# Mutations in a minibinder against a Nematocera 14-3-3 domain-containing protein

The target is a 14-3-3 domain-containing protein from Nematocera, possibly a single domain of it.

Target sequence: MSSVDKEELVQKAKLAEQSERYDDMAQAMKSVTETGVELSNEERNLLSVAYKNVVGARSFIEREAKKIFLAL

Starting binder sequence: SNFEKEIIKALFPGNDADKALKIMKKYARRFKRKIKKGKNPEETLRETVKKALKEFKENGLKVDDPRDLVAAILILAGEQ

All structures and changes in binding described here come from computation, not experiment.

## Helix 1 and the surface around target R44 and Y51

Round 1 introduces E6V+L45W into the starting binder, which serves as the template until a variant improves on it. In helix 1, E6 lies against target T33 and L39 and forms a salt bridge with target R44, while L45 in helix 3 touches target F60. The pair is expected to weaken binding greatly. No reliable complex emerges, and either the lost charge pair or the bulk of tryptophan could be responsible.

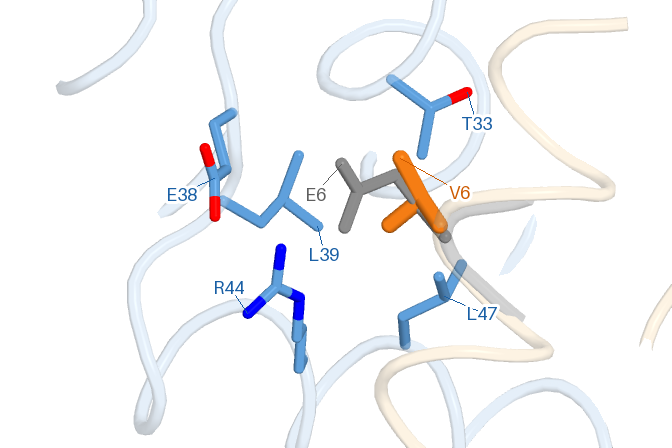
E6V is overlaid on the template's pose near target T33, L39 and R44, with the old side chain gray, the new one orange and target residues blue. Only one of the repeated predictions is pictured each time, with dashes for its possible hydrogen bonds; a bond that most other predictions lack is treated as absent in the text.

Round 2 tests E4P+E6Q+K32Y. Of the original residues, only E6, the partner of target R44, makes steady contact. In this model, the binder appears far worse at binding, and it cannot be placed with confidence. Glutamine lacks the charge for a salt bridge and proline may distort helix 1, but their effects are not separated.

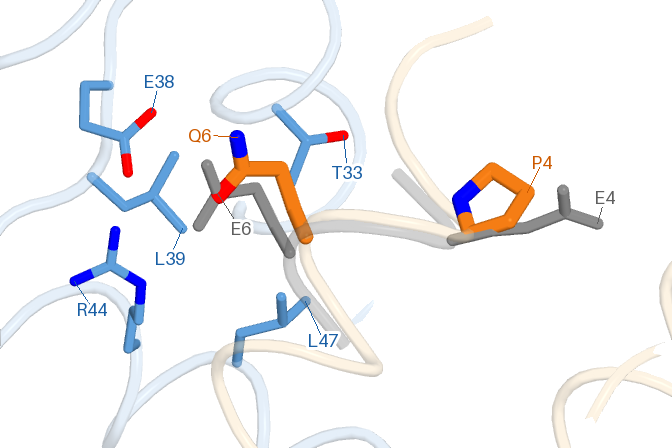
E6Q and E4P are shown with target T33, L39 and R44.

Round 3 combines F3Y+V70L+E79A. F3 nestles among target K30, T33, L47 and Y51; in helix 4, V70 touches target I61 and E79 pairs with target K30. Binding is expected to fall sharply relative to the template, and the bound arrangement becomes uncertain. A hydroxyl in a largely nonpolar site, crowding by leucine and the lost salt bridge are all possible causes.

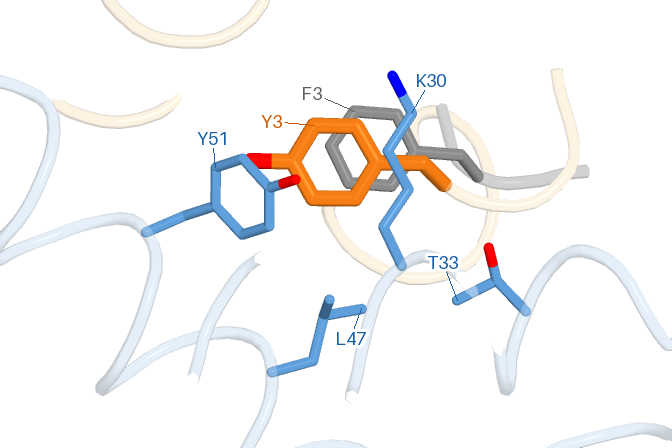
F3Y is overlaid on the template's pose among target K30, T33, L47 and Y51.

Round 4 makes the single mutation I7N, where isoleucine rests on target L47 and Y51. Predicted binding gets much worse, with no dependable model of the complex. A polar amide is probably a poor cover for this hydrophobic patch.

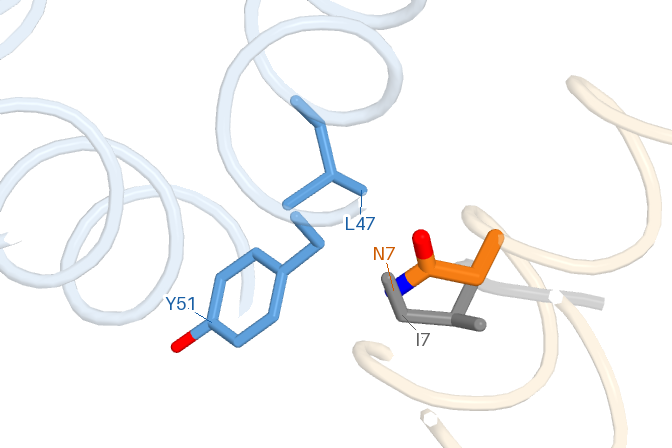
I7N is shown with target L47 and Y51.

## Polar contacts along helices 1 and 4

Round 5 alters helix 4 with R67M+I75E+E79W. R67 touches target I61 and A65 and pairs with target E62, I75 covers target Y51 and V55, and E79 pairs with target K30. The set appears to impair modelled binding. M67 meets target V55 and A65, E75 retains only target Y51, and W79 grazes target I61. Contacts also shift along helix 1. The lost salt bridges and a carboxylate on a nonpolar surface plausibly outweigh any gains.

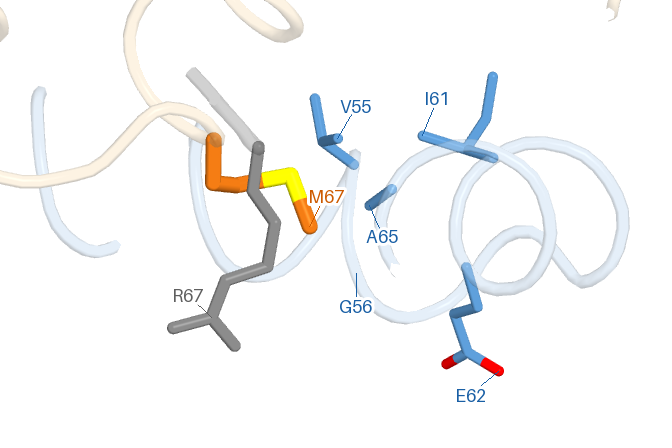
R67M is shown with target V55, I61, E62 and A65.

Round 6 tests A10S in helix 1, where alanine sits against target R44. The variant is predicted to bind more loosely than the template. Serine forms hydrogen bonds with target S48 and the target R44 backbone, while binder A71 loses contact with target K52. The new bonds may not repay the cost of removing water from the hydroxyl.

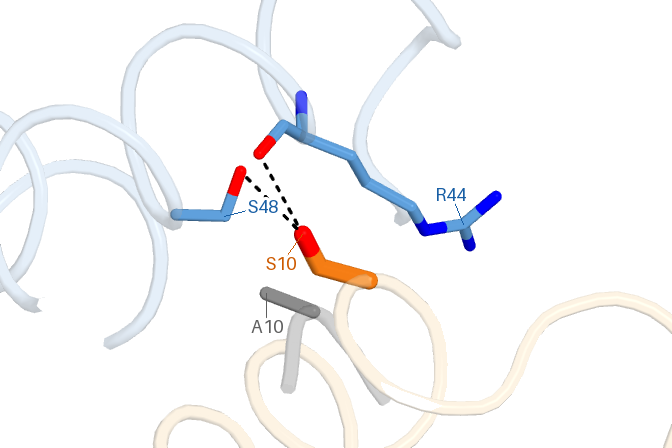
A10S is shown with target R44 and S48.

Round 7 introduces N2Q at the start of helix 1, where asparagine hydrogen-bonds to the backbone of target T33. The mutation is expected to leave binding about as it is. Glutamine gives up that bond and only brushes target T33, G36 and E38. Binder E6 gains a hydrogen bond to the target L39 backbone, which may compensate.

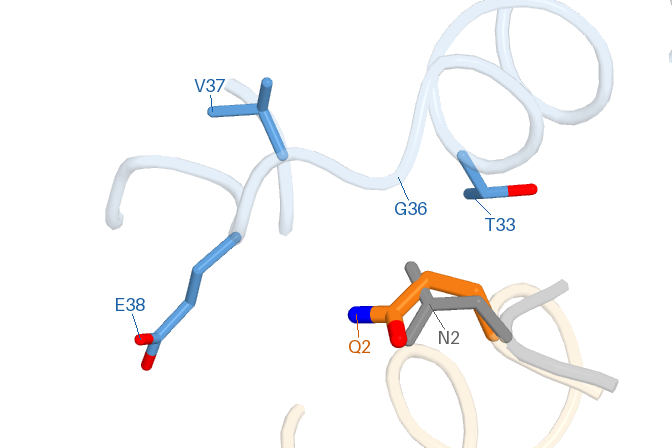
N2Q is shown with target T33, G36 and E38.

Round 8 applies E6D+D68N to the residues that form salt bridges with target R44 and K52, respectively. In this model, the binder appears worse at binding. D6 still touches target T33 and L39 but no longer pairs with R44, probably because it is too short. N68 holds target K52 through a hydrogen bond instead. Either lost charge pair could explain the decline.

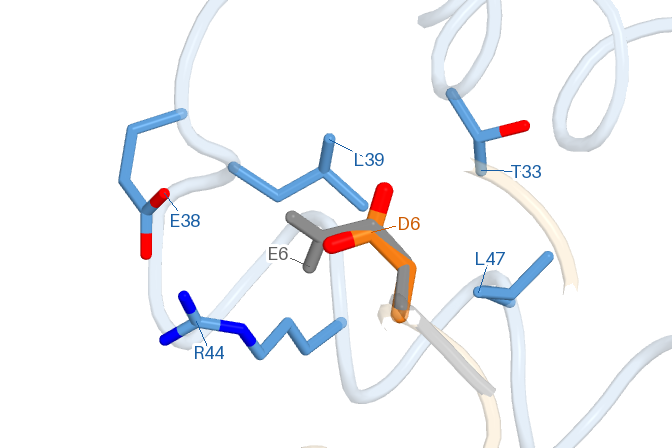
E6D is shown with target T33, L39 and R44.

Round 9 tests K9W in helix 1, where lysine lies against target R44 despite their like charges. Binding is expected to decrease relative to the template. Tryptophan keeps the contact and removes the charge, so its size or rigidity may cost more than the repulsion it relieves.

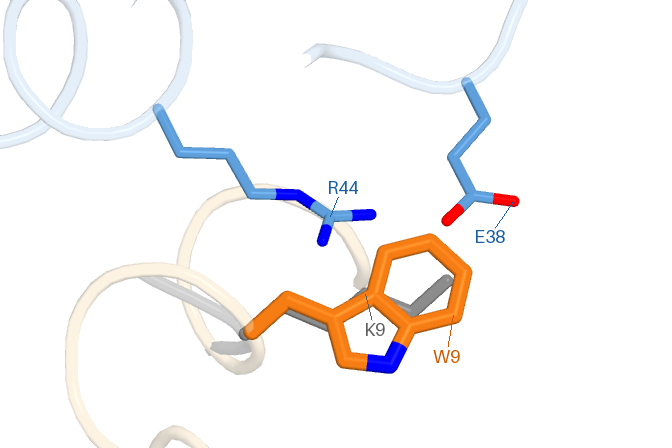
K9W is shown with target E38 and R44.

Round 10 replaces the same lysine beside target R44 through K9R. Predicted binding gets worse. Arginine preserves both the contact and the like-charge pairing, so the contacts do not explain the difference.

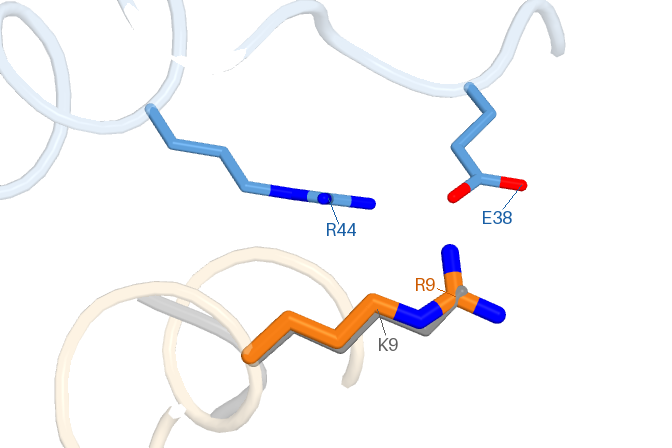
K9R is shown with target E38 and R44.

## Helix 3 and the target's C-terminal segment

Round 11 combines E42A+R46E+L74P. In helix 3, E42 and R46 sit near like charges, target E64 and K67 respectively; in helix 4, L74 touches target V55. The set appears to have little effect on computed binding. A42 now meets target F60, P74 retains target V55, and binder V70 gains target E64 and A65. However, E46 brings a new negative charge near target E64, and proline generally strains a helix, so gains and losses may cancel.

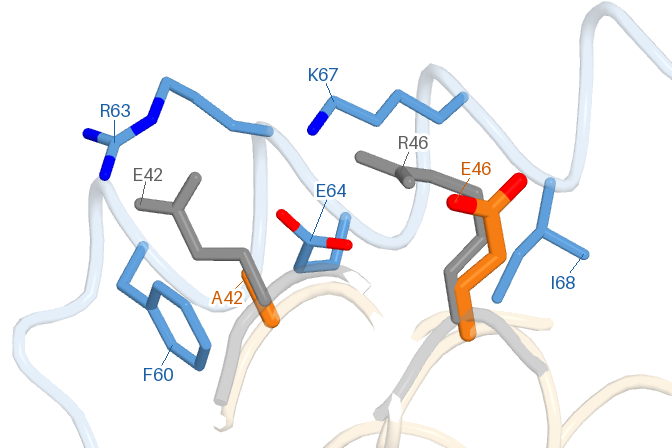
R46E and E42A are shown with target F60, E64 and K67.

Round 12 tests L53Y, at a helix 3 leucine that touches target L72. The variant is predicted to be on par with the template, which remains the starting binder. Tyrosine keeps the same contact, suggesting that this site has room for a ring but gains little from one.

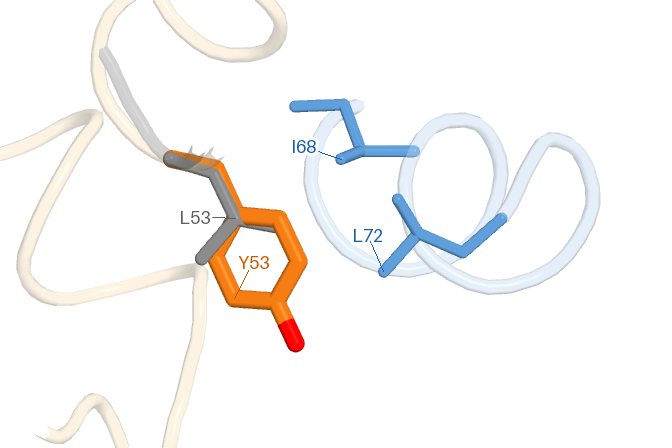
L53Y is shown with target I68 and L72.

## Helices 1 and 4 and positions outside the interface

Round 13 introduces F31Y+A71T. F31 in helix 2 has no persistent target contact, and A71 in helix 4 touches target K52. The pair is expected to improve binding and becomes the template. Y31 stays off the interface, T71 still touches target K52, and binder F3 loses target L47. These contacts do not account for the gain, and neither mutation can be credited alone.

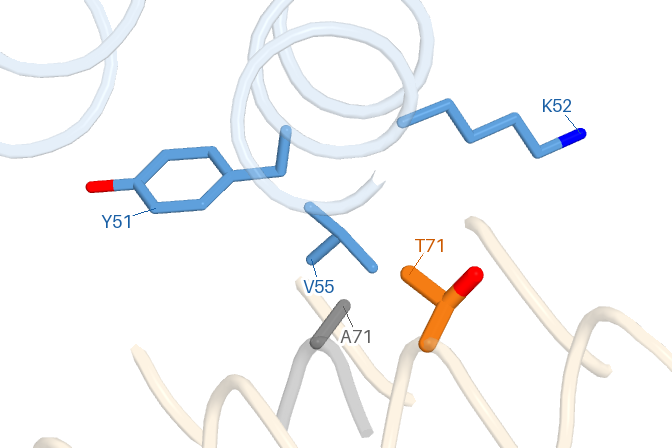
A71T is shown with target Y51, K52 and V55.

Round 14 adds E6L to this new template, replacing the glutamate that touches target T33 and L39 and pairs with R44. In this model, the binder appears far worse at binding, and no trustworthy pose is found. As a lone mutation, E6L suggests that nonpolar bulk cannot stand in for the carboxylate.

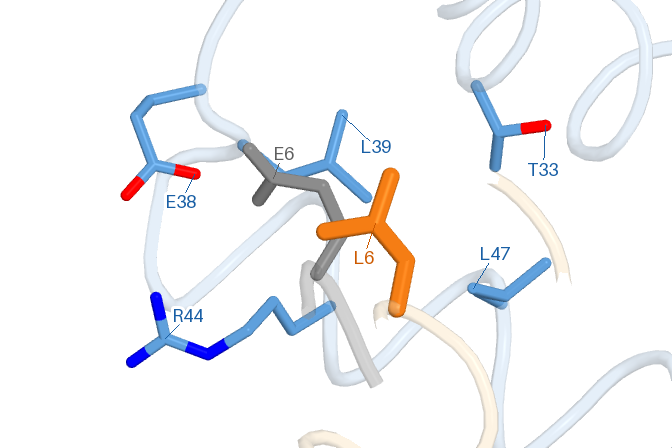
E6L is shown with target T33, L39 and R44.

Round 15 tests E6R+I75V, changing that same partner of target R44 and the isoleucine over target Y51 and V55. Binding is expected to drop steeply relative to the template. R6 hydrogen-bonds to the backbone of target T33, G36 and V37, but the salt bridge is gone. Binder N2 and K9 lose their contacts with target T33 and R44, and V75 touches only target Y51. Given round 14, the charge reversal is the likelier cause.

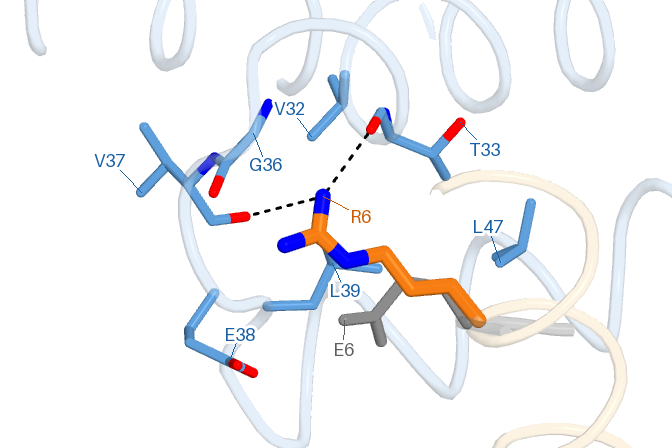
E6R is shown with target T33, G36, V37 and L39.

Round 16 makes K25S, at a helix 2 lysine with no regular partner on the target. Predicted binding stays about where it was. Serine also makes no steady contact, consistent with a position that contributes little.

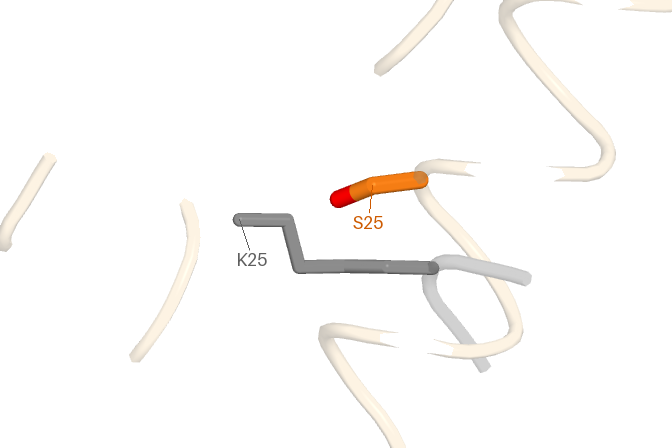
K25S is shown, with no target residue near enough to draw.

Round 17 tests A72V in helix 4, where alanine has no lasting target contact. The mutation appears to improve modelled binding and joins F31Y+A71T in the template. Valine does not engage the target either. It might firm up the binder's own packing, but the interface contacts offer no explanation.

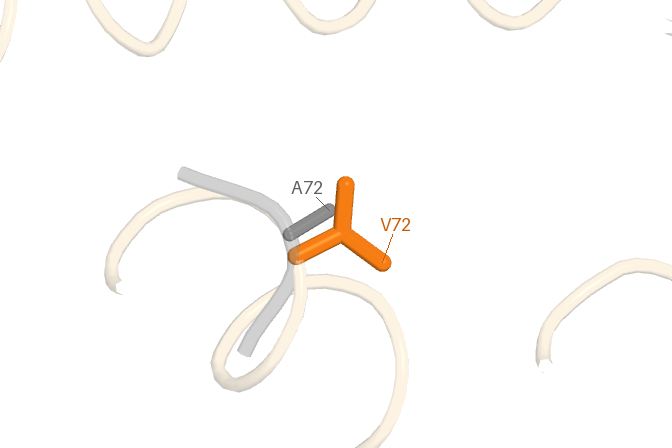
A72V is shown, with no target residue within drawing range.

Round 18 introduces G78A near the end of helix 4, where glycine makes no steady target contact. The variant is predicted to bind about as tightly as the template and is not kept. Alanine adds no contact, and any benefit to helix stability seems too small to matter.

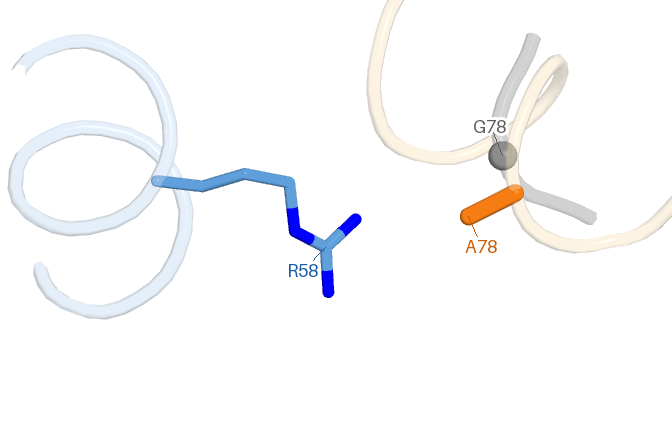
G78A is shown with target R58.

Round 19 combines K9L+K32Y+I75V. K9 lies against the like-charged target R44, K32 in helix 2 is off the interface, and I75 covers target Y51 and V55. The set is expected to improve binding and is carried forward. L9 touches target R44 without repulsion, Y32 makes no steady contact, and V75 keeps only target Y51; binder E42 also comes near the like-charged target E64. Leucine may remove the charge without the bulk of tryptophan, although no variant isolates it. The presence of I75V here further implicates E6R in round 15.

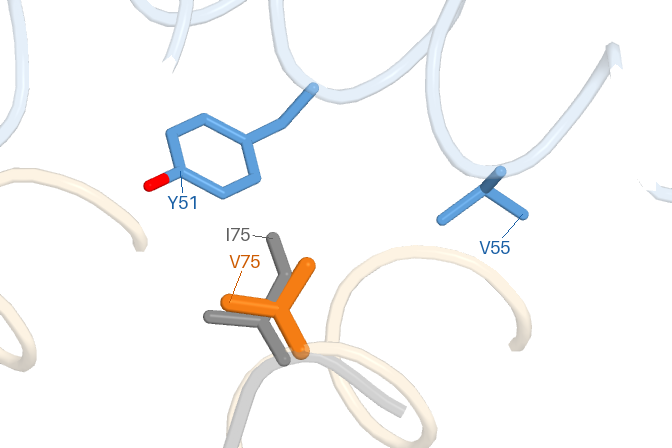
I75V is shown with target Y51 and V55, with the previous binder overlaid on the new pose.

## The interface as a whole

The best design carries K9L+F31Y+K32Y+A71T+A72V+I75V. It is predicted to bind far better than the starting binder, and its interface is modelled with confidence.

Final binder sequence: SNFEKEIILALFPGNDADKALKIMKKYARRYYRKIKKGKNPEETLRETVKKALKEFKENGLKVDDPRDLVTVILVLAGEQ

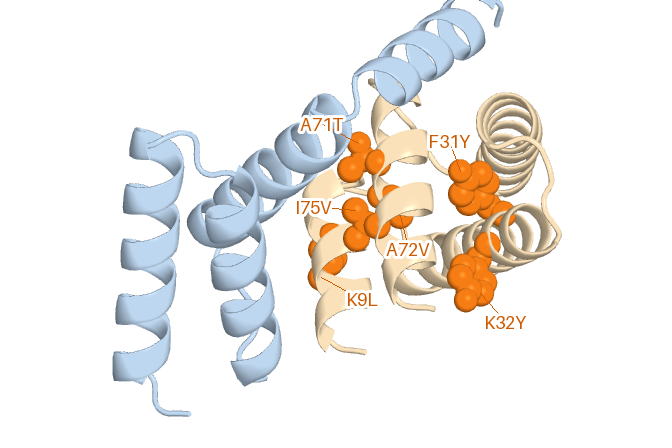
The final complex shows the target in pale blue, the binder in pale orange and side chains that differ from the start as orange spheres.

The predictions favor glutamate at binder position 6, where it has the charge and reach to pair with target R44; every variant that replaces it fares worse. They also favor hydrophobic cover of target L47 and Y51, supplied by binder I7, with F3 and V75 sharing Y51. Beside target R44, alanine is preferred to serine at binder position 10. The best design has leucine at position 9, where tryptophan and arginine are disfavored.

On helix 4, binder V70, T71 and L74 cover target V55 and I61, while binder D68 and E79 pair with target K52 and K30. Both acids seem worth keeping, although they are only changed alongside other residues. Away from the contacts, valine is favored over alanine at binder position 72, and positions 2, 25, 53 and 78 tolerate the substitutions tried. The predictions argue against placing polar groups on the hydrophobic patch and against trading salt bridges for hydrogen bonds or bulk.